A glutamate on a short helix, flanked by hydrophobic side chains and arginines, marks the binding site on large ribosomal subunit protein uL30 from Actinomycetota.

The target sequence is: MSLKVEQVKSAIGVRPAHRGTLRALGLGGIGRTNVLPDRPEIRGMIARVPHLITVTDVSEEPTARPRPVKRKGGGSQSESKSPTTQESGR

The starting minibinder, 87 residues long, is: PLHGMSIEEVSDEDVYNYPLEVFVLFLYEYDKLKREHPKYANDLDRIYRKARRIYLKIMNDDVSEADRKEFIRIIREFKKLVRKIRQ

All structures and changes in binding described here are computed, and none has been checked by experiment.

That glutamate is the target's E41, met at the start by the binder's F23, Y48, R52 and Y55. The binder's second helix lays L20, V24 and L27 across the target's A24, I42 and M45, while its third helix reaches the target's R48. Each round mutates the template, meaning the best design so far.

If we swap in Y48R, does the binder hold onto the target any differently? Not really; predicted binding is about the same, and the template stays. The tyrosine, in the third helix, packs against and hydrogen-bonds to the target's R39 and E41. Arginine forms a salt bridge with E41 but brings its positive charge near R39, so gain and cost may cancel.

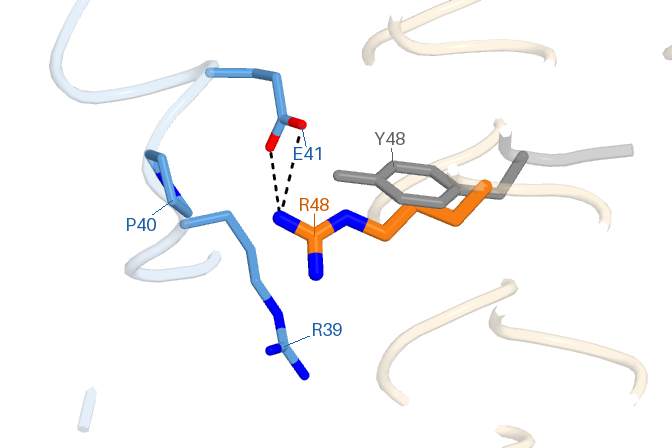
Y48R beside the target's R39, P40 and E41, with the old side chain gray, the new one orange and target residues blue. These views use one predicted model apiece and draw its polar contacts as dashes; some don't hold up in repeat predictions, and the text doesn't count them.

Is L27W something I'd regret ordering? Probably; predicted binding gets far worse. Leucine in the second helix rests on the target's R39 and I42, whereas tryptophan lies against P37 and R39. The binder's L20 also loses the target's A24 and M45, and its V24 loses I42, suggesting that the bulky ring pries the helix off the hydrophobic patch.

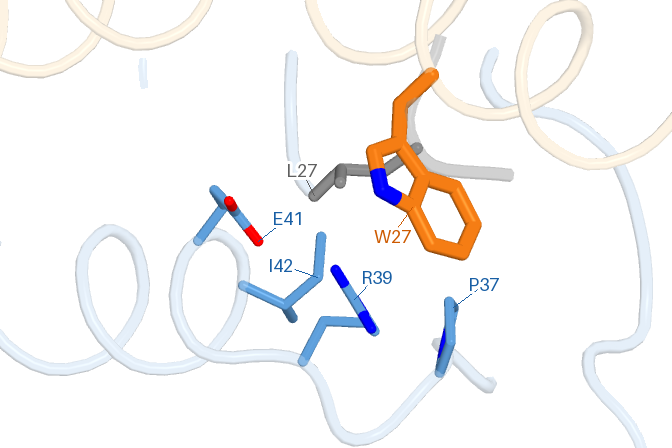
L27W beside the target's P37, R39, E41 and I42.

Is the combination of G4L, L20M, Y55I and M59E an upgrade or a downgrade? A large predicted downgrade. The new loop leucine reaches the target's P66, but methionine at 20 keeps only M45, giving up T21 and A24. In the third helix, isoleucine loses the tyrosine's hold on the target's E41 and M45, and glutamate at 59 only grazes R48. The binder shifts, and its D61 loses a salt bridge to R48. Poorer cover of the hydrophobic patch is a likely cause, though no mutation is isolated.

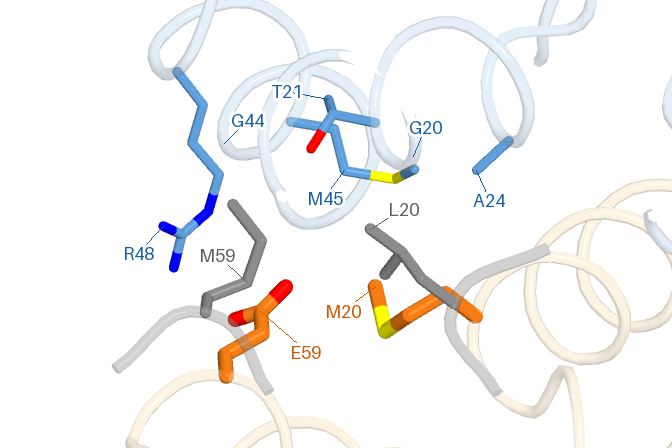
L20M and M59E beside the target's T21, A24, M45 and R48.

With E21H, L27M, Y28R and Y48F swapped in, does the binder's hold change? Yes, it is predicted to weaken. Histidine keeps the target's A24 but loses R23, and methionine preserves the leucine's contacts. Arginine leaves the target's P62 to A64 stretch for P37 and the V35 backbone. Phenylalanine, lacking a hydroxyl, cannot hydrogen-bond to the target's R39 and E41, which may account for part of the decline.

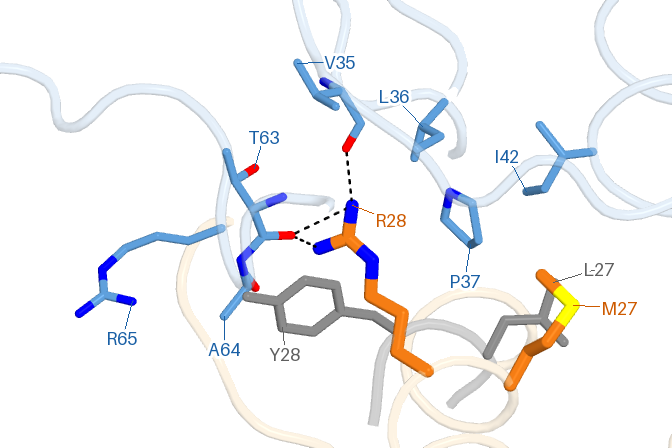
Y28R and L27M beside the target's V35, P37, I42 and T63.

Would I regret ordering S6E, L27Y, Y28A and Y55H together? Probably; binding is expected to be far worse. The loop serine hardly meets the target, but the other mutations replace side chains that contact its I42, P62 and E41, among others. The variant cannot be placed reliably on the target, so there are no new contacts to explain the result.

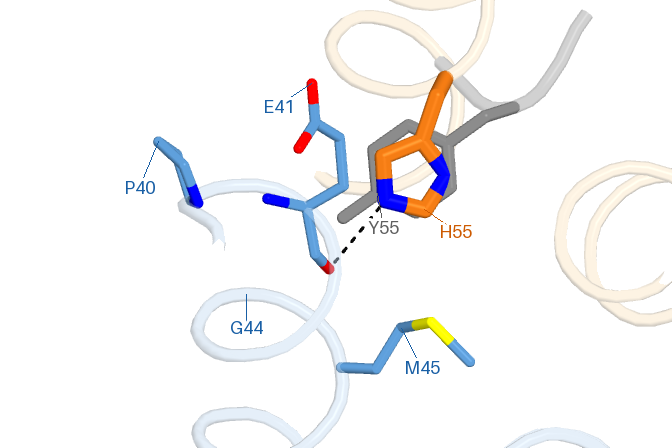
Y55H with the target's P40, E41, G44 and M45.

For binding, do P1L, F23Y, R35M and Y48F make an upgrade or a downgrade? A downgrade, as modelled. The terminal leucine only brushes the target's R71, while tyrosine at 23 adds a hydrogen bond to E41. However, methionine removes the salt bridge to the target's E61, and phenylalanine at 48 retains only packing against R39. These polar losses plausibly outweigh the gain.

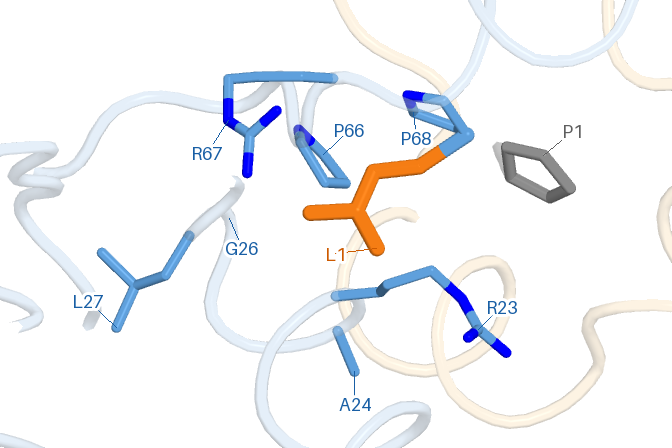
P1L with the target's R23, A24, P66 and R67.

If we swap in Y28I, does the binder hold on any differently? Yes, it is predicted to hold on better, and this becomes the template. Tyrosine in the second helix lies along the target's P62, T63 and A64, hydrogen-bonding to the T63 backbone. Isoleucine instead nestles against P37 and P62. A compact hydrophobic side chain seems to suit those proline rings, even though the hydrogen bond disappears, as does the salt bridge from the binder's D61 to the target's R48.

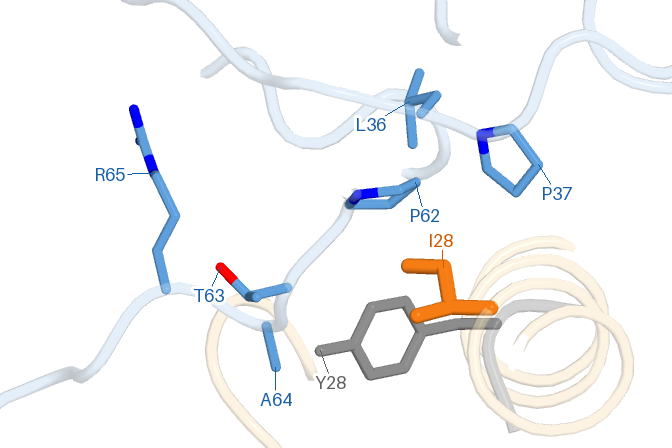
Y28I beside the target's P37, P62, T63 and A64.

Is K32R an order I'd regret? Not really; computed binding is about unchanged, so the template keeps its lysine. That second-helix residue has no lasting contact with the target. Arginine reaches the backbone of the target's P62, but a hydrogen bond to a loop at the rim may be worth little.

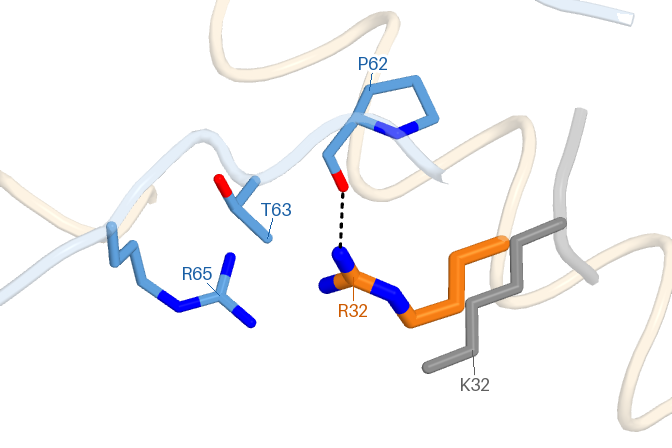
K32R beside the target's P62, T63 and R65.

Are E8L, E21D, K32R and D61E together an upgrade or a downgrade? A predicted upgrade, and all four enter the template. At 21, in the second helix, the shorter aspartate turns simple packing against the target's R23 into a salt bridge and still touches A24. At 61, in a loop, the longer glutamate reaches the target's R15 and R48. The binder's Y18 also settles against R23, while its L8 and R32 make no stable contact. Better pairing with the target's arginines is a reasonable explanation, but this round cannot divide the credit.

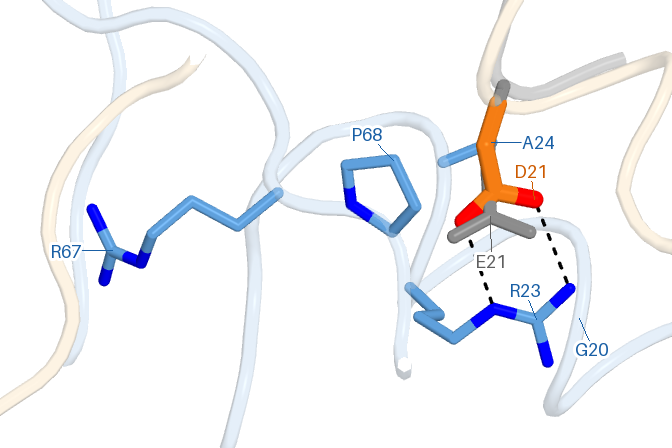
E21D beside the target's G20, R23 and A24.

Does swapping in E9Q alter the binder's hold? Not really; the prediction is much as before, and the template stands. The loop glutamate has no regular partner and glutamine merely skims the target's P66, so little changes at the interface.

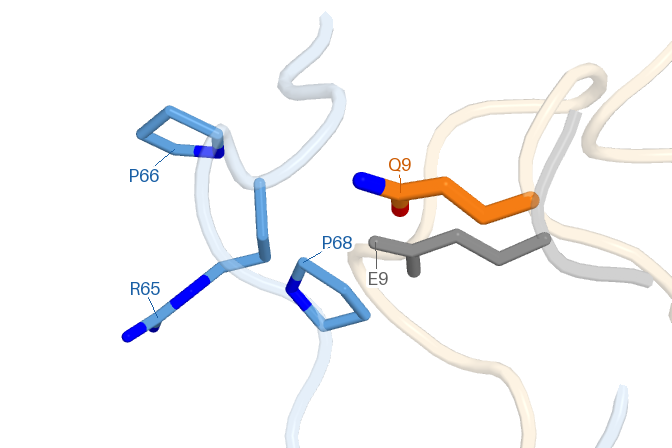
E9Q near the target's R65, P66 and P68.

Would I be sorry to order L2I, M5Q, L25Y and Y30F? Probably; modelled binding gets worse. Tyrosine at 25 gains packing against the target's R65, which glutamine at 5 just brushes. Binder position 2 remains without a partner, and position 30 still only grazes the target's R39. These contacts do not explain the decline.

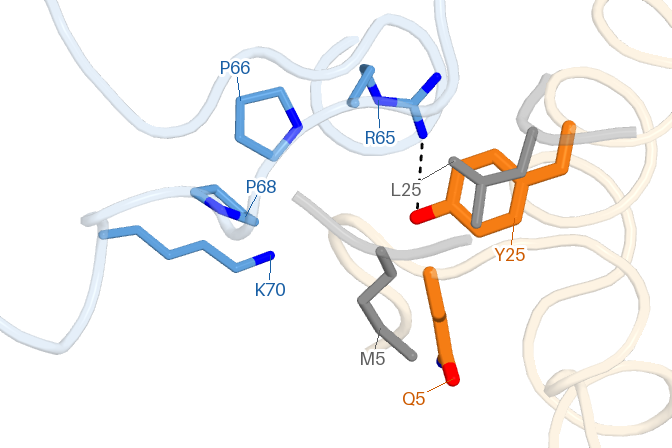
L25Y and M5Q near the target's R65, P66, P68 and K70.

Is the variant with H3Y, G4Y, L20T and D21Q a step up or down? A long step down in predicted binding. The loop tyrosines lie by the target's tail, with the one at 3 resting on P66 and R67. Meanwhile threonine loses the target's M45, and neutral glutamine gives up the salt bridge to R23. The binder's Y18 leaves R23 too, and its M59 loses a backbone hydrogen bond to the target's R48. Tail contacts apparently cannot repay losses at the main site.

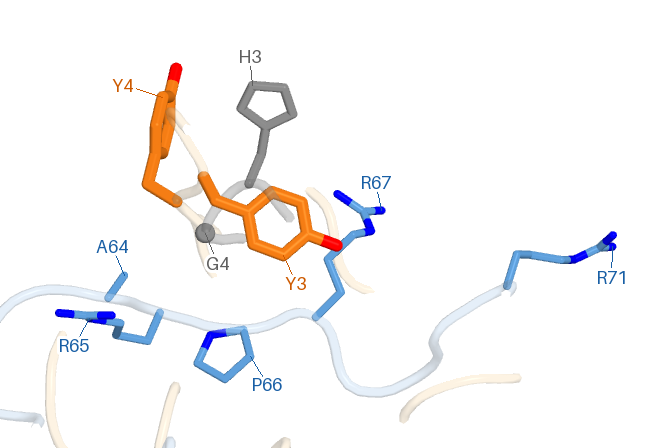
H3Y and G4Y beside the target's A64, R65, P66 and R67.

If we introduce L2A, F23M, V24A and R32K, is the hold any different? Yes, it is expected to loosen. Binder positions 2 and 32 stay out of contact, and methionine at 23 keeps the target's E41 while adding M45. Valine at 24 fits against the target's A24, I42 and M45, which the smaller alanine scarcely reaches. The resulting gap is a likely contributor, although the binder's E61 also loses its salt bridge to the target's R48.

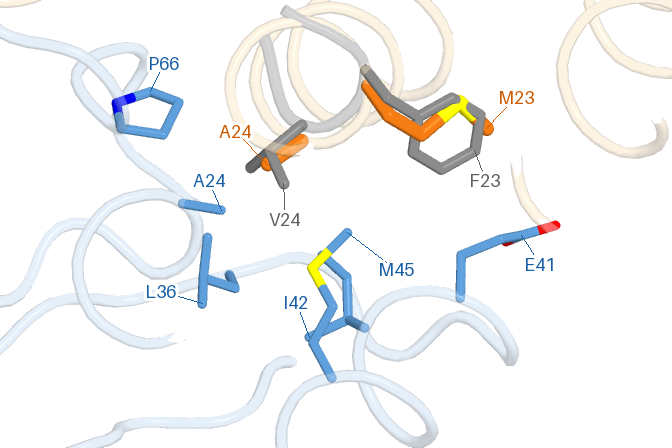
V24A and F23M beside the target's A24, E41, I42 and M45.

Is D21Y something I'd regret ordering? Probably; computed binding falls sharply. Tyrosine keeps the target's A24, packs along P66 to P68 and hydrogen-bonds to the backbone of R65 and R67, but it forfeits the salt bridge to R23. That charge pair appears to matter more than added contact with a probably flexible tail.

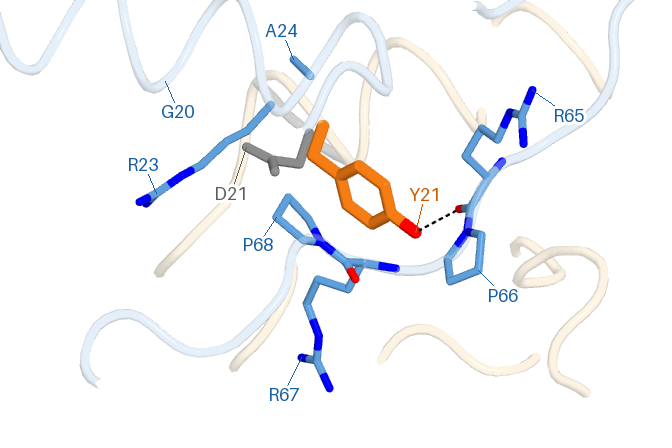
D21Y beside the target's R23, A24 and R65 to P68.

Do L2E, E9D, E29I and M59I amount to an upgrade or a downgrade? A downgrade, by prediction. The new loop acids barely reach the target's T63 and R67, and position 29 stays out of contact. Isoleucine at 59 retains the methionine's contacts with the target's M45 and R48, yet the binder shifts, bringing its L25 against the target's A64. The branched side chain may seat differently, but the contacts give no clear cause.

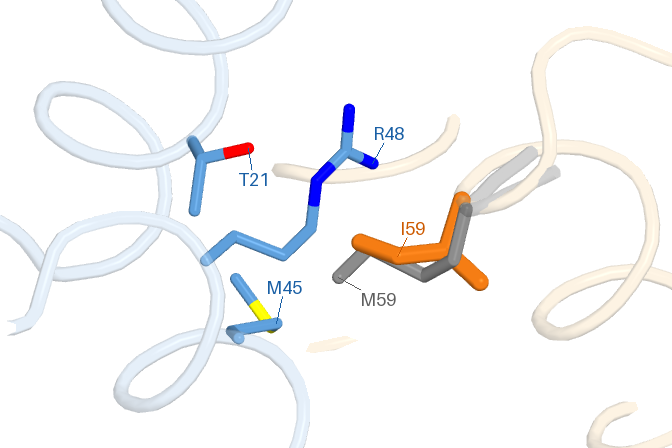
M59I beside the target's T21, M45 and R48, with the old binder laid onto the new pose.

If the binder takes E61D, does it hold on any differently? Not really; predicted binding is about level, and the template keeps glutamate. The shorter aspartate loses the salt bridges to the target's R15 and R48, so these probably add little. That hints that E21D matters more in the earlier gain, though it is never tested alone.

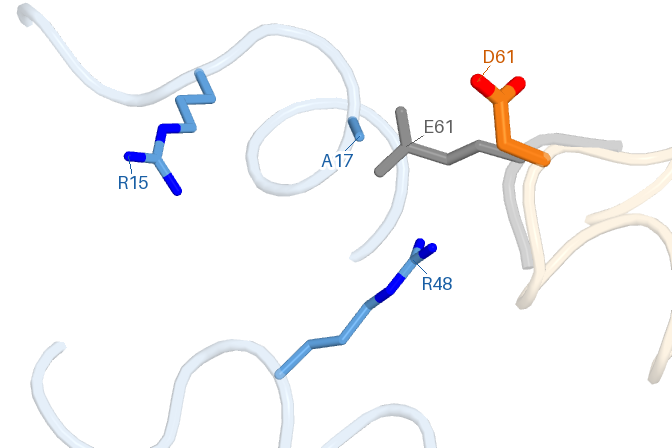
The binder's E61D near the target's R15, A17 and R48.

Would I regret an order for R52K? Not really; expected binding hardly moves, and arginine stays. Both side chains form a salt bridge from the third helix to the target's E41, suggesting that either positive residue serves.

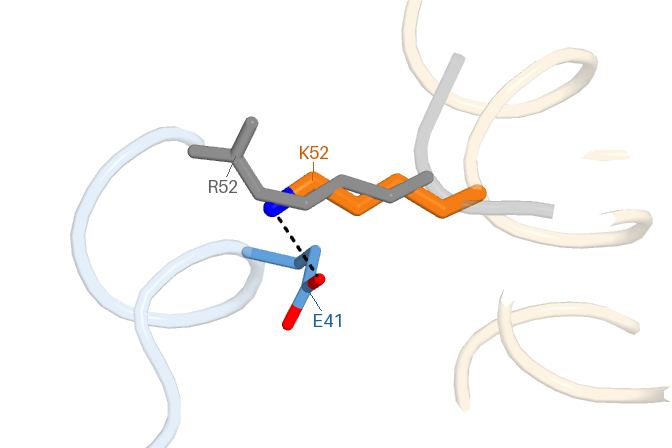
R52K beside the target's E41.

For binding, are H3F, Y18E, L25K and M59A an upgrade or a downgrade? A severe predicted downgrade. Phenylalanine finds the target's P66, lysine brushes A64, and glutamate replaces aromatic packing on R23 with a salt bridge. Alanine at 59 keeps the backbone hydrogen bond to the target's R48 but loses the packing against M45 and R48. Lost packing at binder positions 18 and 59 could be responsible, though neither is isolated.

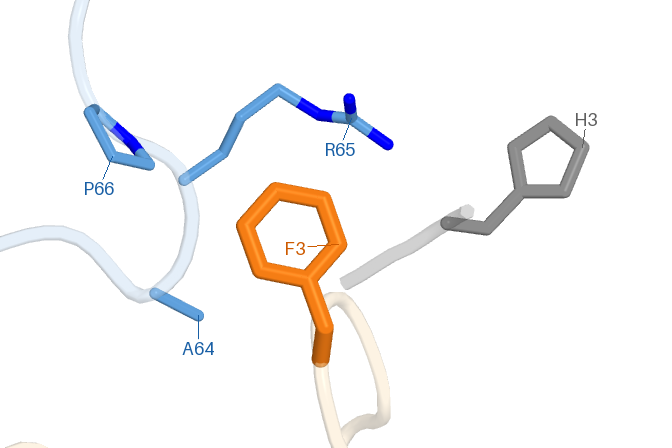
H3F near the target's A64, R65 and P66, with the old binder laid onto the new pose.

The best design carries E8L, E21D, Y28I, K32R and D61E. It has a confidently modelled interface and is predicted to bind far better than the start.

Its sequence is: PLHGMSILEVSDEDVYNYPLDVFVLFLIEYDRLKREHPKYANDLDRIYRKARRIYLKIMNEDVSEADRKEFIRIIREFKKLVRKIRQ

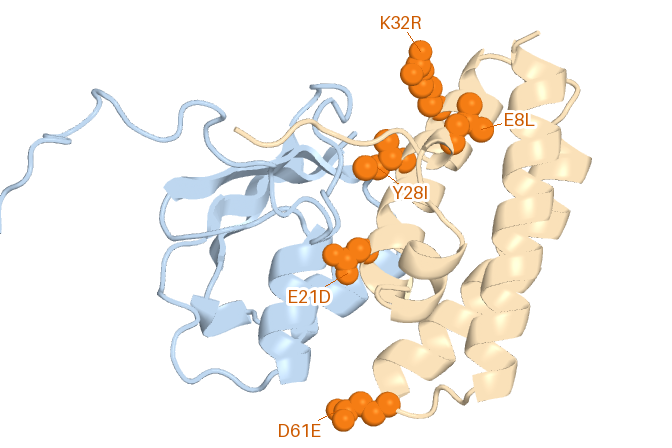
The final complex, with the target pale blue, the binder pale orange and side chains that differ from the start as orange spheres.

Against this target, the predictions favor medium-sized hydrophobic side chains along the binder's second helix: L20, V24 and L27 over the target's A24, I42 and M45, and I28 against its P37 and P62. In the third helix, they favor a tyrosine at 55 spanning the target's E41 and M45, and a methionine at 59 lying on M45 and R48. The evidence for binder positions 20, 24, 55 and 59 comes only from combined mutations.

Around that core, the favored design meets the target's R23 with an aspartate at 21 and a tyrosine at 18. It surrounds the target's E41 with F23, a hydrogen-bond donor at 48 and a positive charge at 52, and pairs its R35 with the target's E61. Binder positions 9, 32 and 61 tolerate conservative changes. The predictions argue against a bulky ring at 27, smaller side chains in the core, and giving up the acid at 21 for contacts with the target's tail.